Designing a Minibinder for a Heavy-Metal-Associated Domain

How can a binder grip a surface where small nonpolar side chains lie beside carboxylates? Nonpolar groups favor being shielded from water, while charged groups are costly to bury without a partner. This is the problem posed by a site on a heavy-metal-associated domain-containing protein from Microbacteriaceae. None of the binders here has been made or tested, and all structures and binding effects are predictions.

Target: MQTQFTIAGMHCAHCEGRIQREVGAIEGVSEVSSDYRTGIVIVTSAKTVPTVAFAAAVDEAGYDLLDV

Starting binder, 94 residues: NQQQQQREREQIRAIYELEFLMLQFIRRMAKRASGDALRVLLRMVRRLLRQAERLERAASRSPELAREFKDYYRAFRKLARRLEERIEERLRRQ

Here is the predicted structure of the unmutated complex.
């Protein structure tokens, strides 16, 4: 399954590595695609991941998970 | 019964969602806060951490509920503790 969210504060391609590492470490996540220009992250996972888990990983990487 | 258990699950999920929203609000407020306002926000984060721990213990009485909400609690605790640490550091520098 795929989940999409947007983050704030990612300004360069090097920054994408941190997001991919932290989000990729979440149990059940198999693939992470990110675009620093848009802040969009697309996650492929074997199970439903709670939103707070994405928020914690994004925070660990140094960024903010955008909400409504 | 299944109907009552489904209601309990929905209630627990709603509480975790509320705790997450409150934490995100505190996080946004803390970026601009200082002094006494920051100390109030620190107390609020600590209260949320205690509430989340109590909810996790209550959910752990049922193996099914424990399995479902363990990831919520673990992630919430991690996020909240990092915010707590950042607020504590800022207060020390003031």
């Amino acid at each position: 399954m795929q989940t999409q969210f947007t983050i704030a504060g990612m300004h360069c391609a090097h920054c994408e590595g941190r997001i991919q590492r932290e989000v990729g470490a979440i149990e059940g996540v198999s693939e992470v695609s990110s675009d620093y220009r848009t802040g969009i992250v697309i996650v492929t996972s074997a199970k439903t991941v709670p939103t707070v888990a994405f928020a914690a990983a994004v925070d660990e990487a140094g960024y903010d998970l955008l909400d409504v | 019964n299944q109907q009552q258990q489904q209601r309990e699950r929905e209630q627990i999920r709603a509480i975790y969602e509320l705790e997450f929203l409150m934490l995100q609000f505190i996080r946004r407020m803390a970026k601009r806060a200082s002094g006494d306002a920051l100390r109030v926000l620190l107390r609020m984060v600590r209260r949320l951490l205690r509430q989340a721990e109590r909810l996790e213990r209550a959910a752990s009485r049922s193996p099914e509920l424990a399995r479902e909400f363990k990831d919520y609690y673990r992630a919430f605790r991690k996020l909240a503790r990092r915010l707590e640490e950042r607020i504590e550091e800022r207060l020390r520098r003031q």

The target presents a helical stretch bearing Thr51, Val52, Ala53, Ala55, Ala56, Asp59 and Glu60, with Glu27, Pro50, Tyr63, Asp64 and Val68 in nearby loops. The binder faces it with helices 1 and 3. Every substitution is in the binder, and each variant is built from and compared with the reference, the best design so far.

Leu79, in the binder's helix 3, rests against target Ala55, Ala56 and Asp59. What is the expected binding outcome of Leu79Ile?

Prediction: Probably much diminished binding. No reliable complex emerges. Isoleucine is the same size as leucine but branches nearer the backbone, which may fit poorly against the target helix. Leu79 stays.

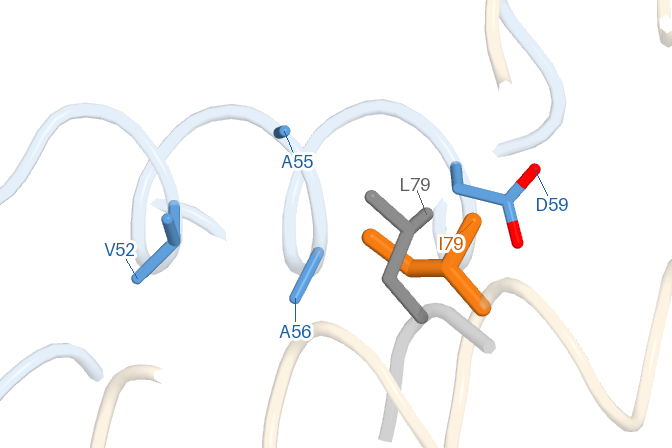
Leu79Ile near target Val52, Ala55, Ala56 and Asp59, with the old side chain gray, the new one orange and target residues blue. Each close-up shows one of several predicted models, with close polar atoms joined by dashes; the discussion ignores those that don't recur across predictions.

Binder Arg82, in helix 3, packs against target Asp59 and Glu60, forms salt bridges with both, and hydrogen-bonds to the Asp59 backbone. Up, down, or flat: binding after Arg82Lys?

Prediction: Down. Lysine keeps both salt bridges but loses the packing and the backbone bond. Charge alone seems insufficient here, with arginine's broad guanidinium group supplying the rest. Arg82 stays.

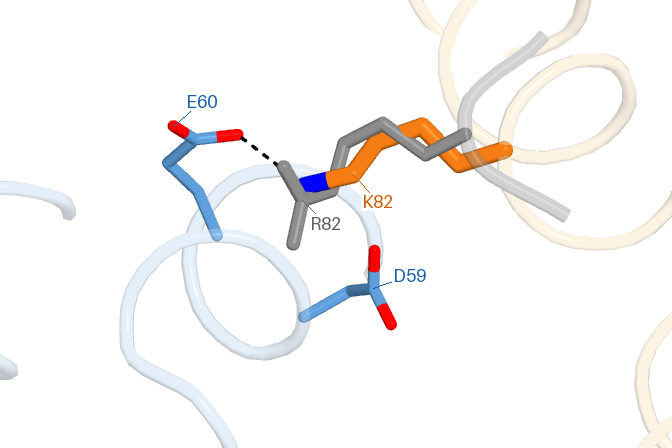
Arg82Lys beside target Asp59 and Glu60.

Binder Arg27, in helix 1, lies against target Asp59, pairs with Asp59 and Asp64, and hydrogen-bonds to the Tyr63 backbone. Suppose Arg27Phe + Arg82Lys were present, also replacing the arginine at target Asp59 and Glu60. Would the binder become poorer?

Prediction: Yes, far poorer. The binder has no dependable placement. Since Arg82Lys alone costs less, the added harm probably comes from phenylalanine, which can supply neither charge nor hydrogen bonds. Both are dropped.

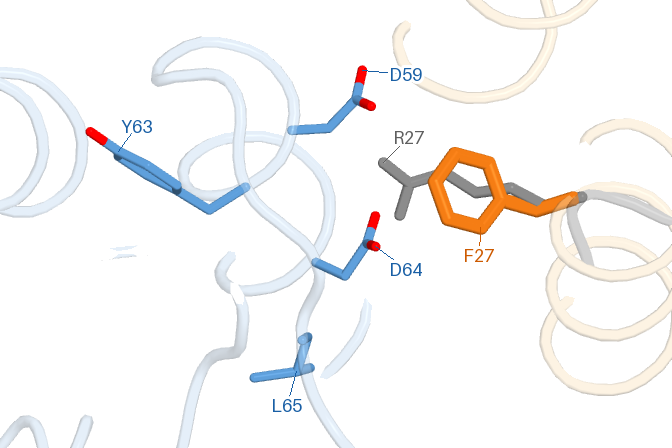
Arg27Phe, laid onto the earlier pose, near target Asp59, Tyr63, Asp64 and Leu65.

In the binder's helix 1, Phe20 covers target Thr51, Val52 and Ala55, while Gln24 grazes Leu65. What is the expected binding outcome of Phe20Leu + Gln24Leu?

Prediction: Probably improved binding. Leu20 packs against Thr51 and Val52, and Leu24 brushes Ala55 and Leu65. Elsewhere, binder Arg27 stops packing against target Asp59, and binder Asp71 loses a salt bridge to target Lys47. Two leucines may suit this nonpolar patch better, but the contacts do not explain the gain, and neither can be credited alone. This variant becomes the reference.

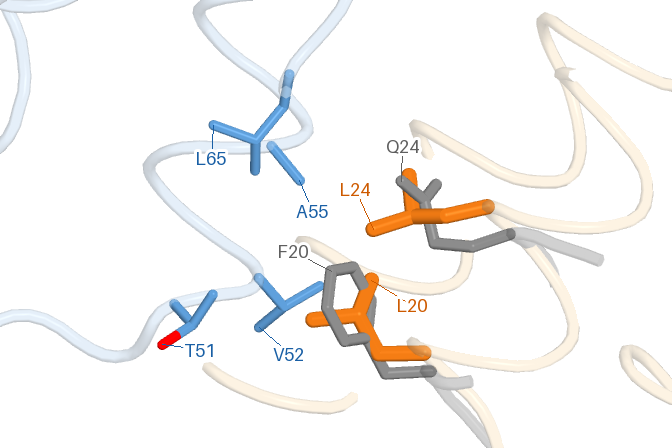
Phe20Leu + Gln24Leu near target Thr51, Val52, Ala55 and Leu65.

Binder Arg82 still bridges target Asp59 and Glu60, packs against Glu60 and bonds to the Asp59 backbone. Up, down, or flat: binding after Arg82Tyr?

Prediction: Sharply down. No convincing complex forms in the model. A neutral ring likely leaves the two carboxylates short of a positive partner, which even lysine provides. The reference stands.

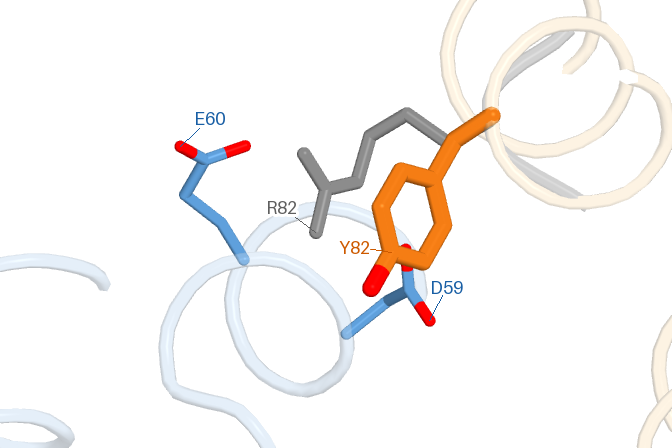
Arg82Tyr, laid onto the earlier pose, beside target Asp59 and Glu60.

In the binder's helix 3, Tyr72 rests on target Pro50, and Lys78 just reaches Glu60. Suppose Tyr72Leu + Lys78Tyr were present. Would the binder become poorer?

Prediction: Yes, much poorer. Its position becomes uncertain. Losing the ring against proline or the positive charge near glutamate could be responsible, and this pair cannot separate the two. Neither is kept.

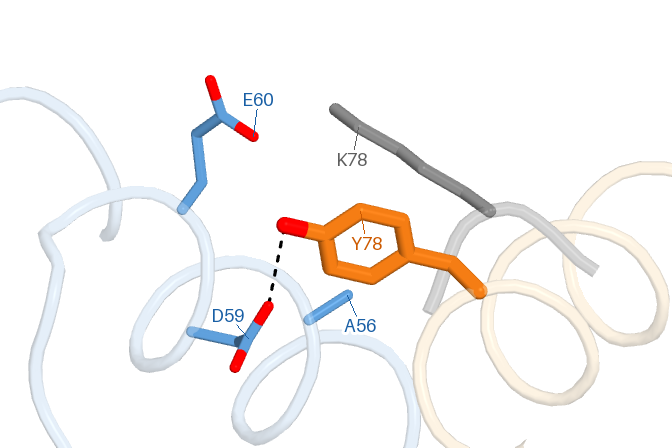
Lys78Tyr near target Ala56, Asp59 and Glu60.

Binder Arg27 pairs with target Asp59 and Asp64 and bonds to the Tyr63 backbone. What is the expected binding outcome of Arg27Lys?

Prediction: Probably improved binding. Lysine preserves all these interactions, and binder Tyr72 gains contact with target Val52. The compact amine may let the helices settle more closely while satisfying the aspartates. The same exchange can thus help at position 27 and hurt at 82. Lys27 joins the reference.

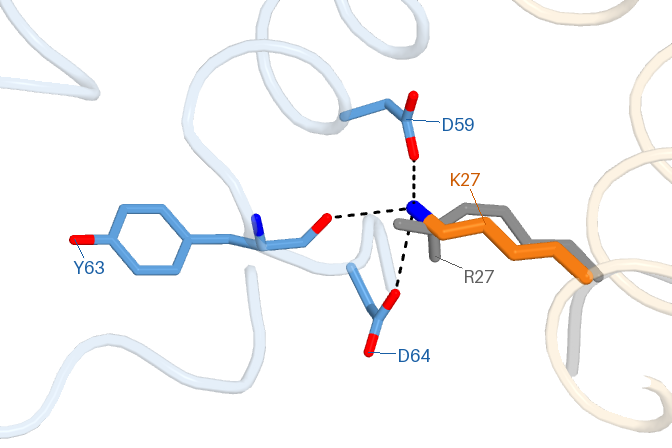
Arg27Lys among target Asp59, Tyr63 and Asp64.

Binder Tyr72 now lies against both Pro50 and Val52 of the target. Up, down, or flat: binding after Tyr72Trp?

Prediction: Far down. Tryptophan keeps the Val52 contact but loses Pro50. Its larger ring system apparently cannot sit as tyrosine does, suggesting that shape matters more than added nonpolar surface. Tyr72 stays.

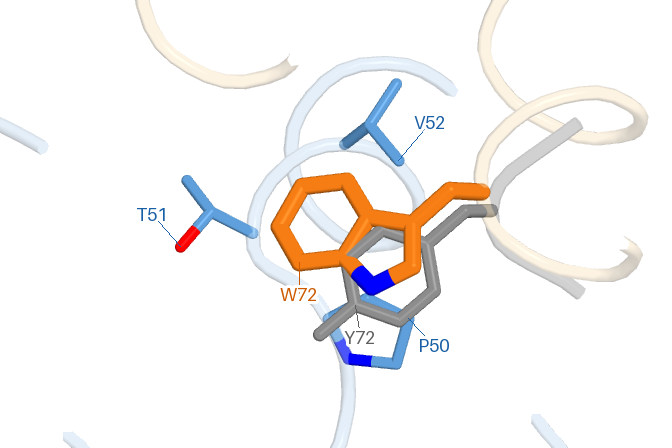
Tyr72Trp near target Pro50, Thr51 and Val52.

Binder Ala80, in helix 3, has no lasting contact with the target. Suppose Ala80Gly were present. Would the binder become poorer?

Prediction: No, about as good as before. Glycine makes no steady contact either. It generally weakens helices, but any such cost goes unseen here. With no clear gain, the reference keeps Ala80.

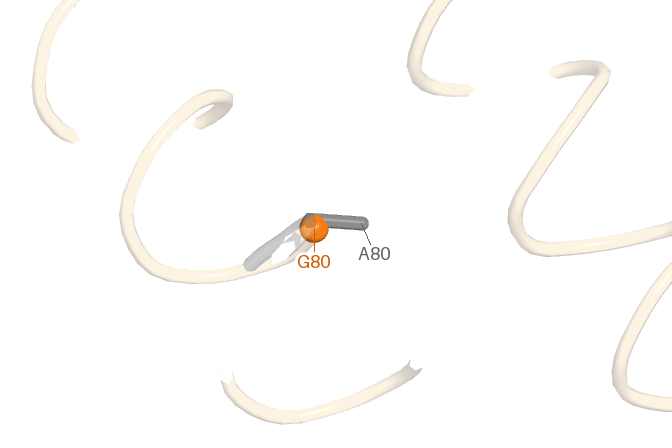
Ala80Gly, with no target residue close enough to draw.

In the current reference, binder Leu20 contacts target Thr51, Val52 and Ala55. What is the expected binding outcome of Leu20Trp?

Prediction: Probably greatly diminished binding. No credible binding arrangement is found. The space accommodates leucine and, earlier, phenylalanine, but tryptophan is plausibly too bulky. Leu20 stays.

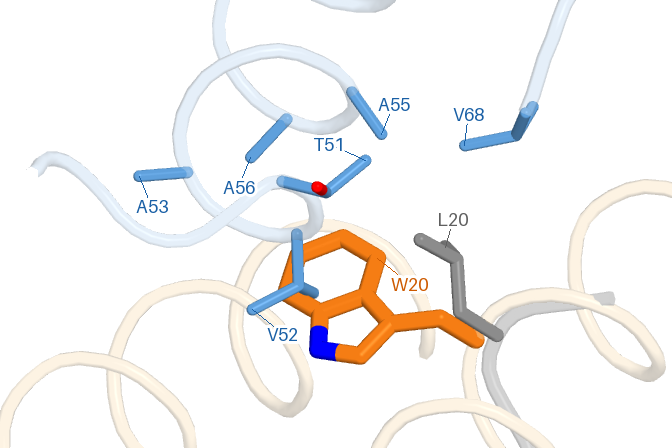
Leu20Trp, laid onto the earlier pose, near target Thr51, Val52, Ala53, Ala55, Ala56 and Val68.

Binder Leu20 sits on that same patch, while Lys31, farther along helix 1, forms a salt bridge with target Asp64. Up, down, or flat: binding after Leu20Met + Lys31Tyr?

Prediction: Down. Met20 keeps leucine's contacts, and Tyr31 hydrogen-bonds to Asp64 and packs against target Leu66. Binder Glu17 gains hydrogen bonds to target Thr51, and binder Leu24 packs against target Leu65. However, binder Lys27 loses its bonds to target Asp59 and Tyr63, and binder Ala75 leaves target Val52. The lost salt bridges may outweigh the gains, though neither substitution is isolated. Both are dropped.

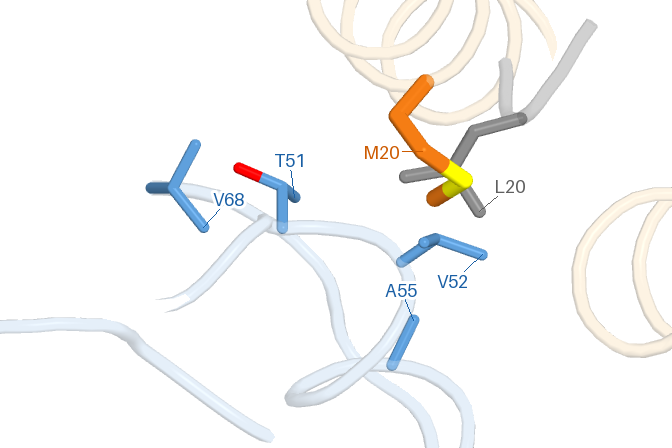
Leu20Met near target Thr51, Val52, Ala55 and Val68.

With Lys27 now in the reference, binder Arg82 pairs with target Asp59 and Glu60 and packs against Glu60. Suppose Arg82Tyr were present in this setting. Would the binder become poorer?

Prediction: Yes, far poorer. Again there is no trustworthy complex. The acidic pair appears to need a positive partner here whether position 27 holds arginine or lysine. Arg82 stays.

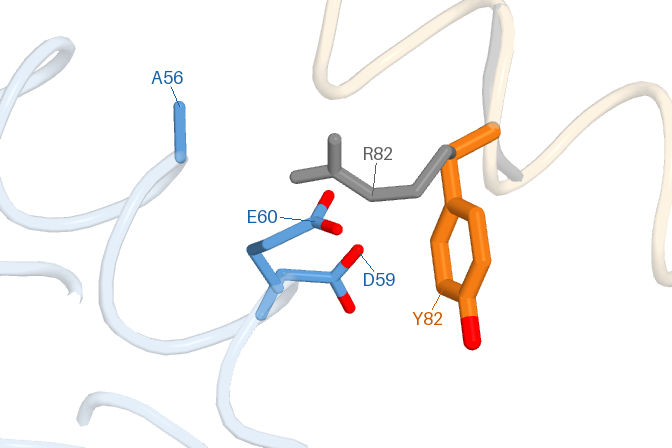
Arg82Tyr, laid onto the earlier pose, near target Ala56, Asp59 and Glu60.

Binder Lys31 has target Asp64 as its salt-bridge partner. What is the expected binding outcome of Lys31Ile alone?

Prediction: Probably diminished binding. Isoleucine makes no stable target contact. The lost charge pair is the likely cause, consistent with the decline of the variant carrying Tyr31. Lys31 stays.

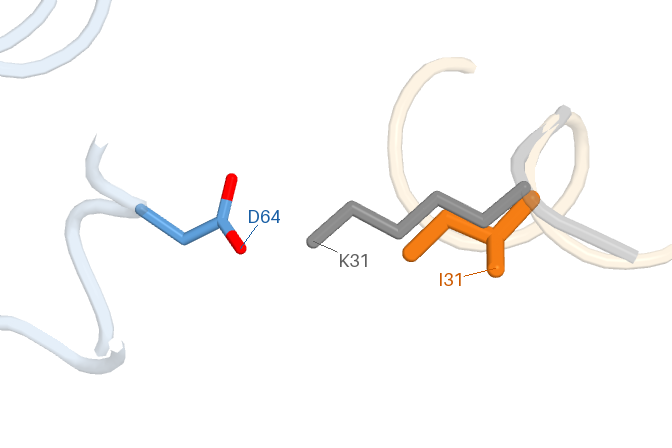
Lys31Ile near target Asp64.

Binder Leu20 covers target Thr51, Val52 and Ala55, and binder Lys78 lightly touches Glu60. Up, down, or flat: binding after Leu20Met + Lys78His?

Prediction: Steeply down. The binder finds no well-defined position. Met20 allows a complex in the earlier pair, so suspicion falls on histidine, which is shorter than lysine and mostly neutral. Still, neither substitution is tried alone. The reference is unchanged.

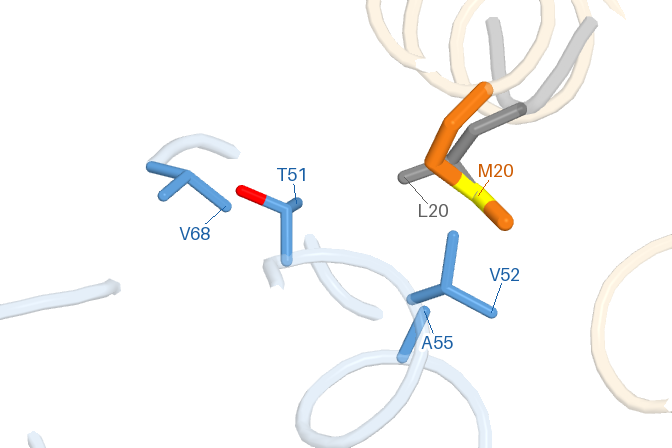
Leu20Met beside target Thr51, Val52, Ala55 and Val68.

Binder Leu21, in helix 1, packs against target Val68, while Glu85, in helix 3, makes no steady target contact. Suppose Leu21Arg + Glu85Gln were present. Would the binder become poorer?

Prediction: No, a better one. Arg21 still packs against Val68, and Gln85 remains without a regular partner. The contacts do not explain the gain. Both substitutions make the binder more positive, which may suit this acidic site, but their shares are unknown. Both enter the reference.

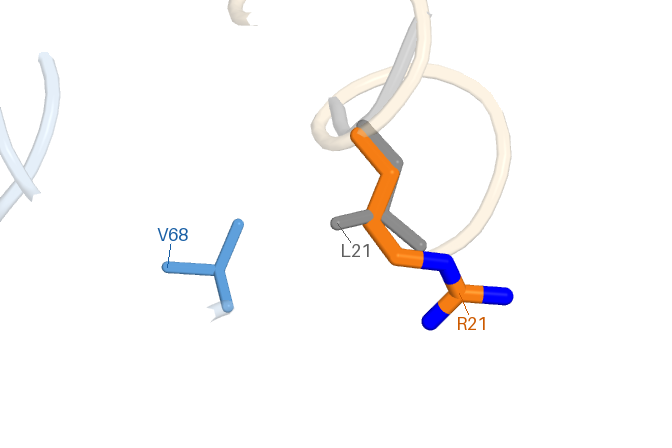
Leu21Arg beside target Val68.

Binder Asp71, in helix 3, sits close to the like charge of target Glu27. What is the expected binding outcome of Asp71Met?

Prediction: Probably improved binding. Methionine packs against target Pro50 and Ala53. It likely helps both by removing repulsion and by covering more nonpolar surface. Met71 is carried forward.

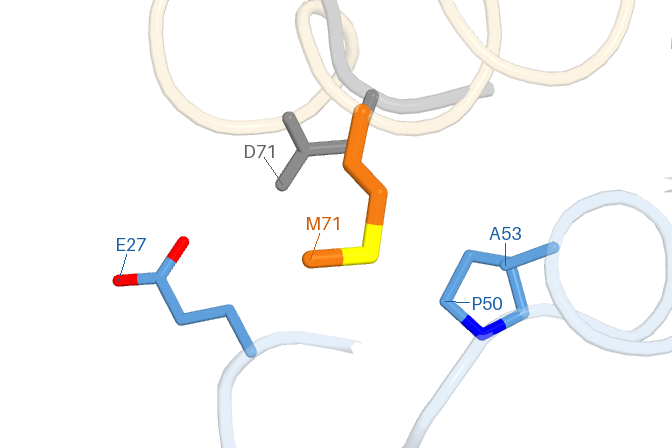
Asp71Met near target Glu27, Pro50 and Ala53.

The best design carries Phe20Leu + Leu21Arg + Gln24Leu + Arg27Lys + Asp71Met + Glu85Gln. It is predicted to bind far better than the starting binder, and its interface is modelled with confidence.

Final binder: NQQQQQREREQIRAIYELELRMLLFIKRMAKRASGDALRVLLRMVRRLLRQAERLERAASRSPELAREFKMYYRAFRKLARRLEQRIEERLRRQ

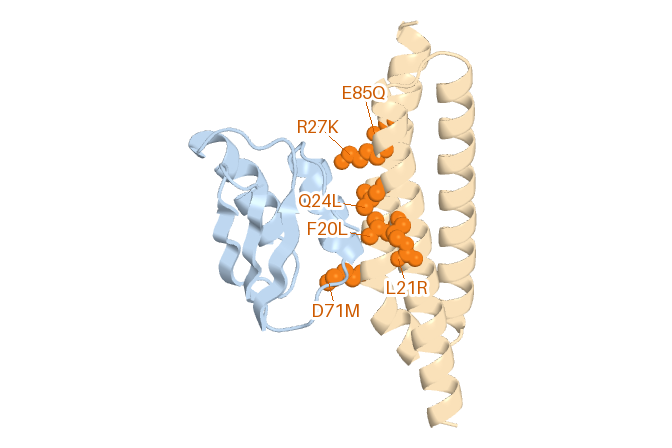
The whole final complex, with the target pale blue, the binder pale orange and side chains that differ from the start as orange spheres.

What, then, does this target want? On its nonpolar patch, the predictions favor closely fitted side chains. Binder Leu20 covers target Thr51, Val52, Ala55 and Val68, with binder Arg21 and Leu24 also against Val68. Binder Met71 and Tyr72 share target Pro50 and reach Ala53 and Val52, respectively, while binder Leu79 lies on target Ala55, Ala56 and Asp59. Binder Ala75 and Phe76 also contact target Val52, though neither is varied.

Along the acidic edge, the predictions favor positive partners: lysine at binder position 27 for target Asp59, Asp64 and the Tyr63 backbone, lysine at 31 for Asp64, and arginine at 82 for Asp59 and Glu60. Binder Lys78, varied only in pairs, and Arg86, never varied, add salt bridges to target Glu60 and Asp59, respectively. The predictions disfavor tryptophan at binder position 20 or 72, isoleucine at 79, a negative charge at 71, and neutral replacements for the positive residues at 27, 31 and 82.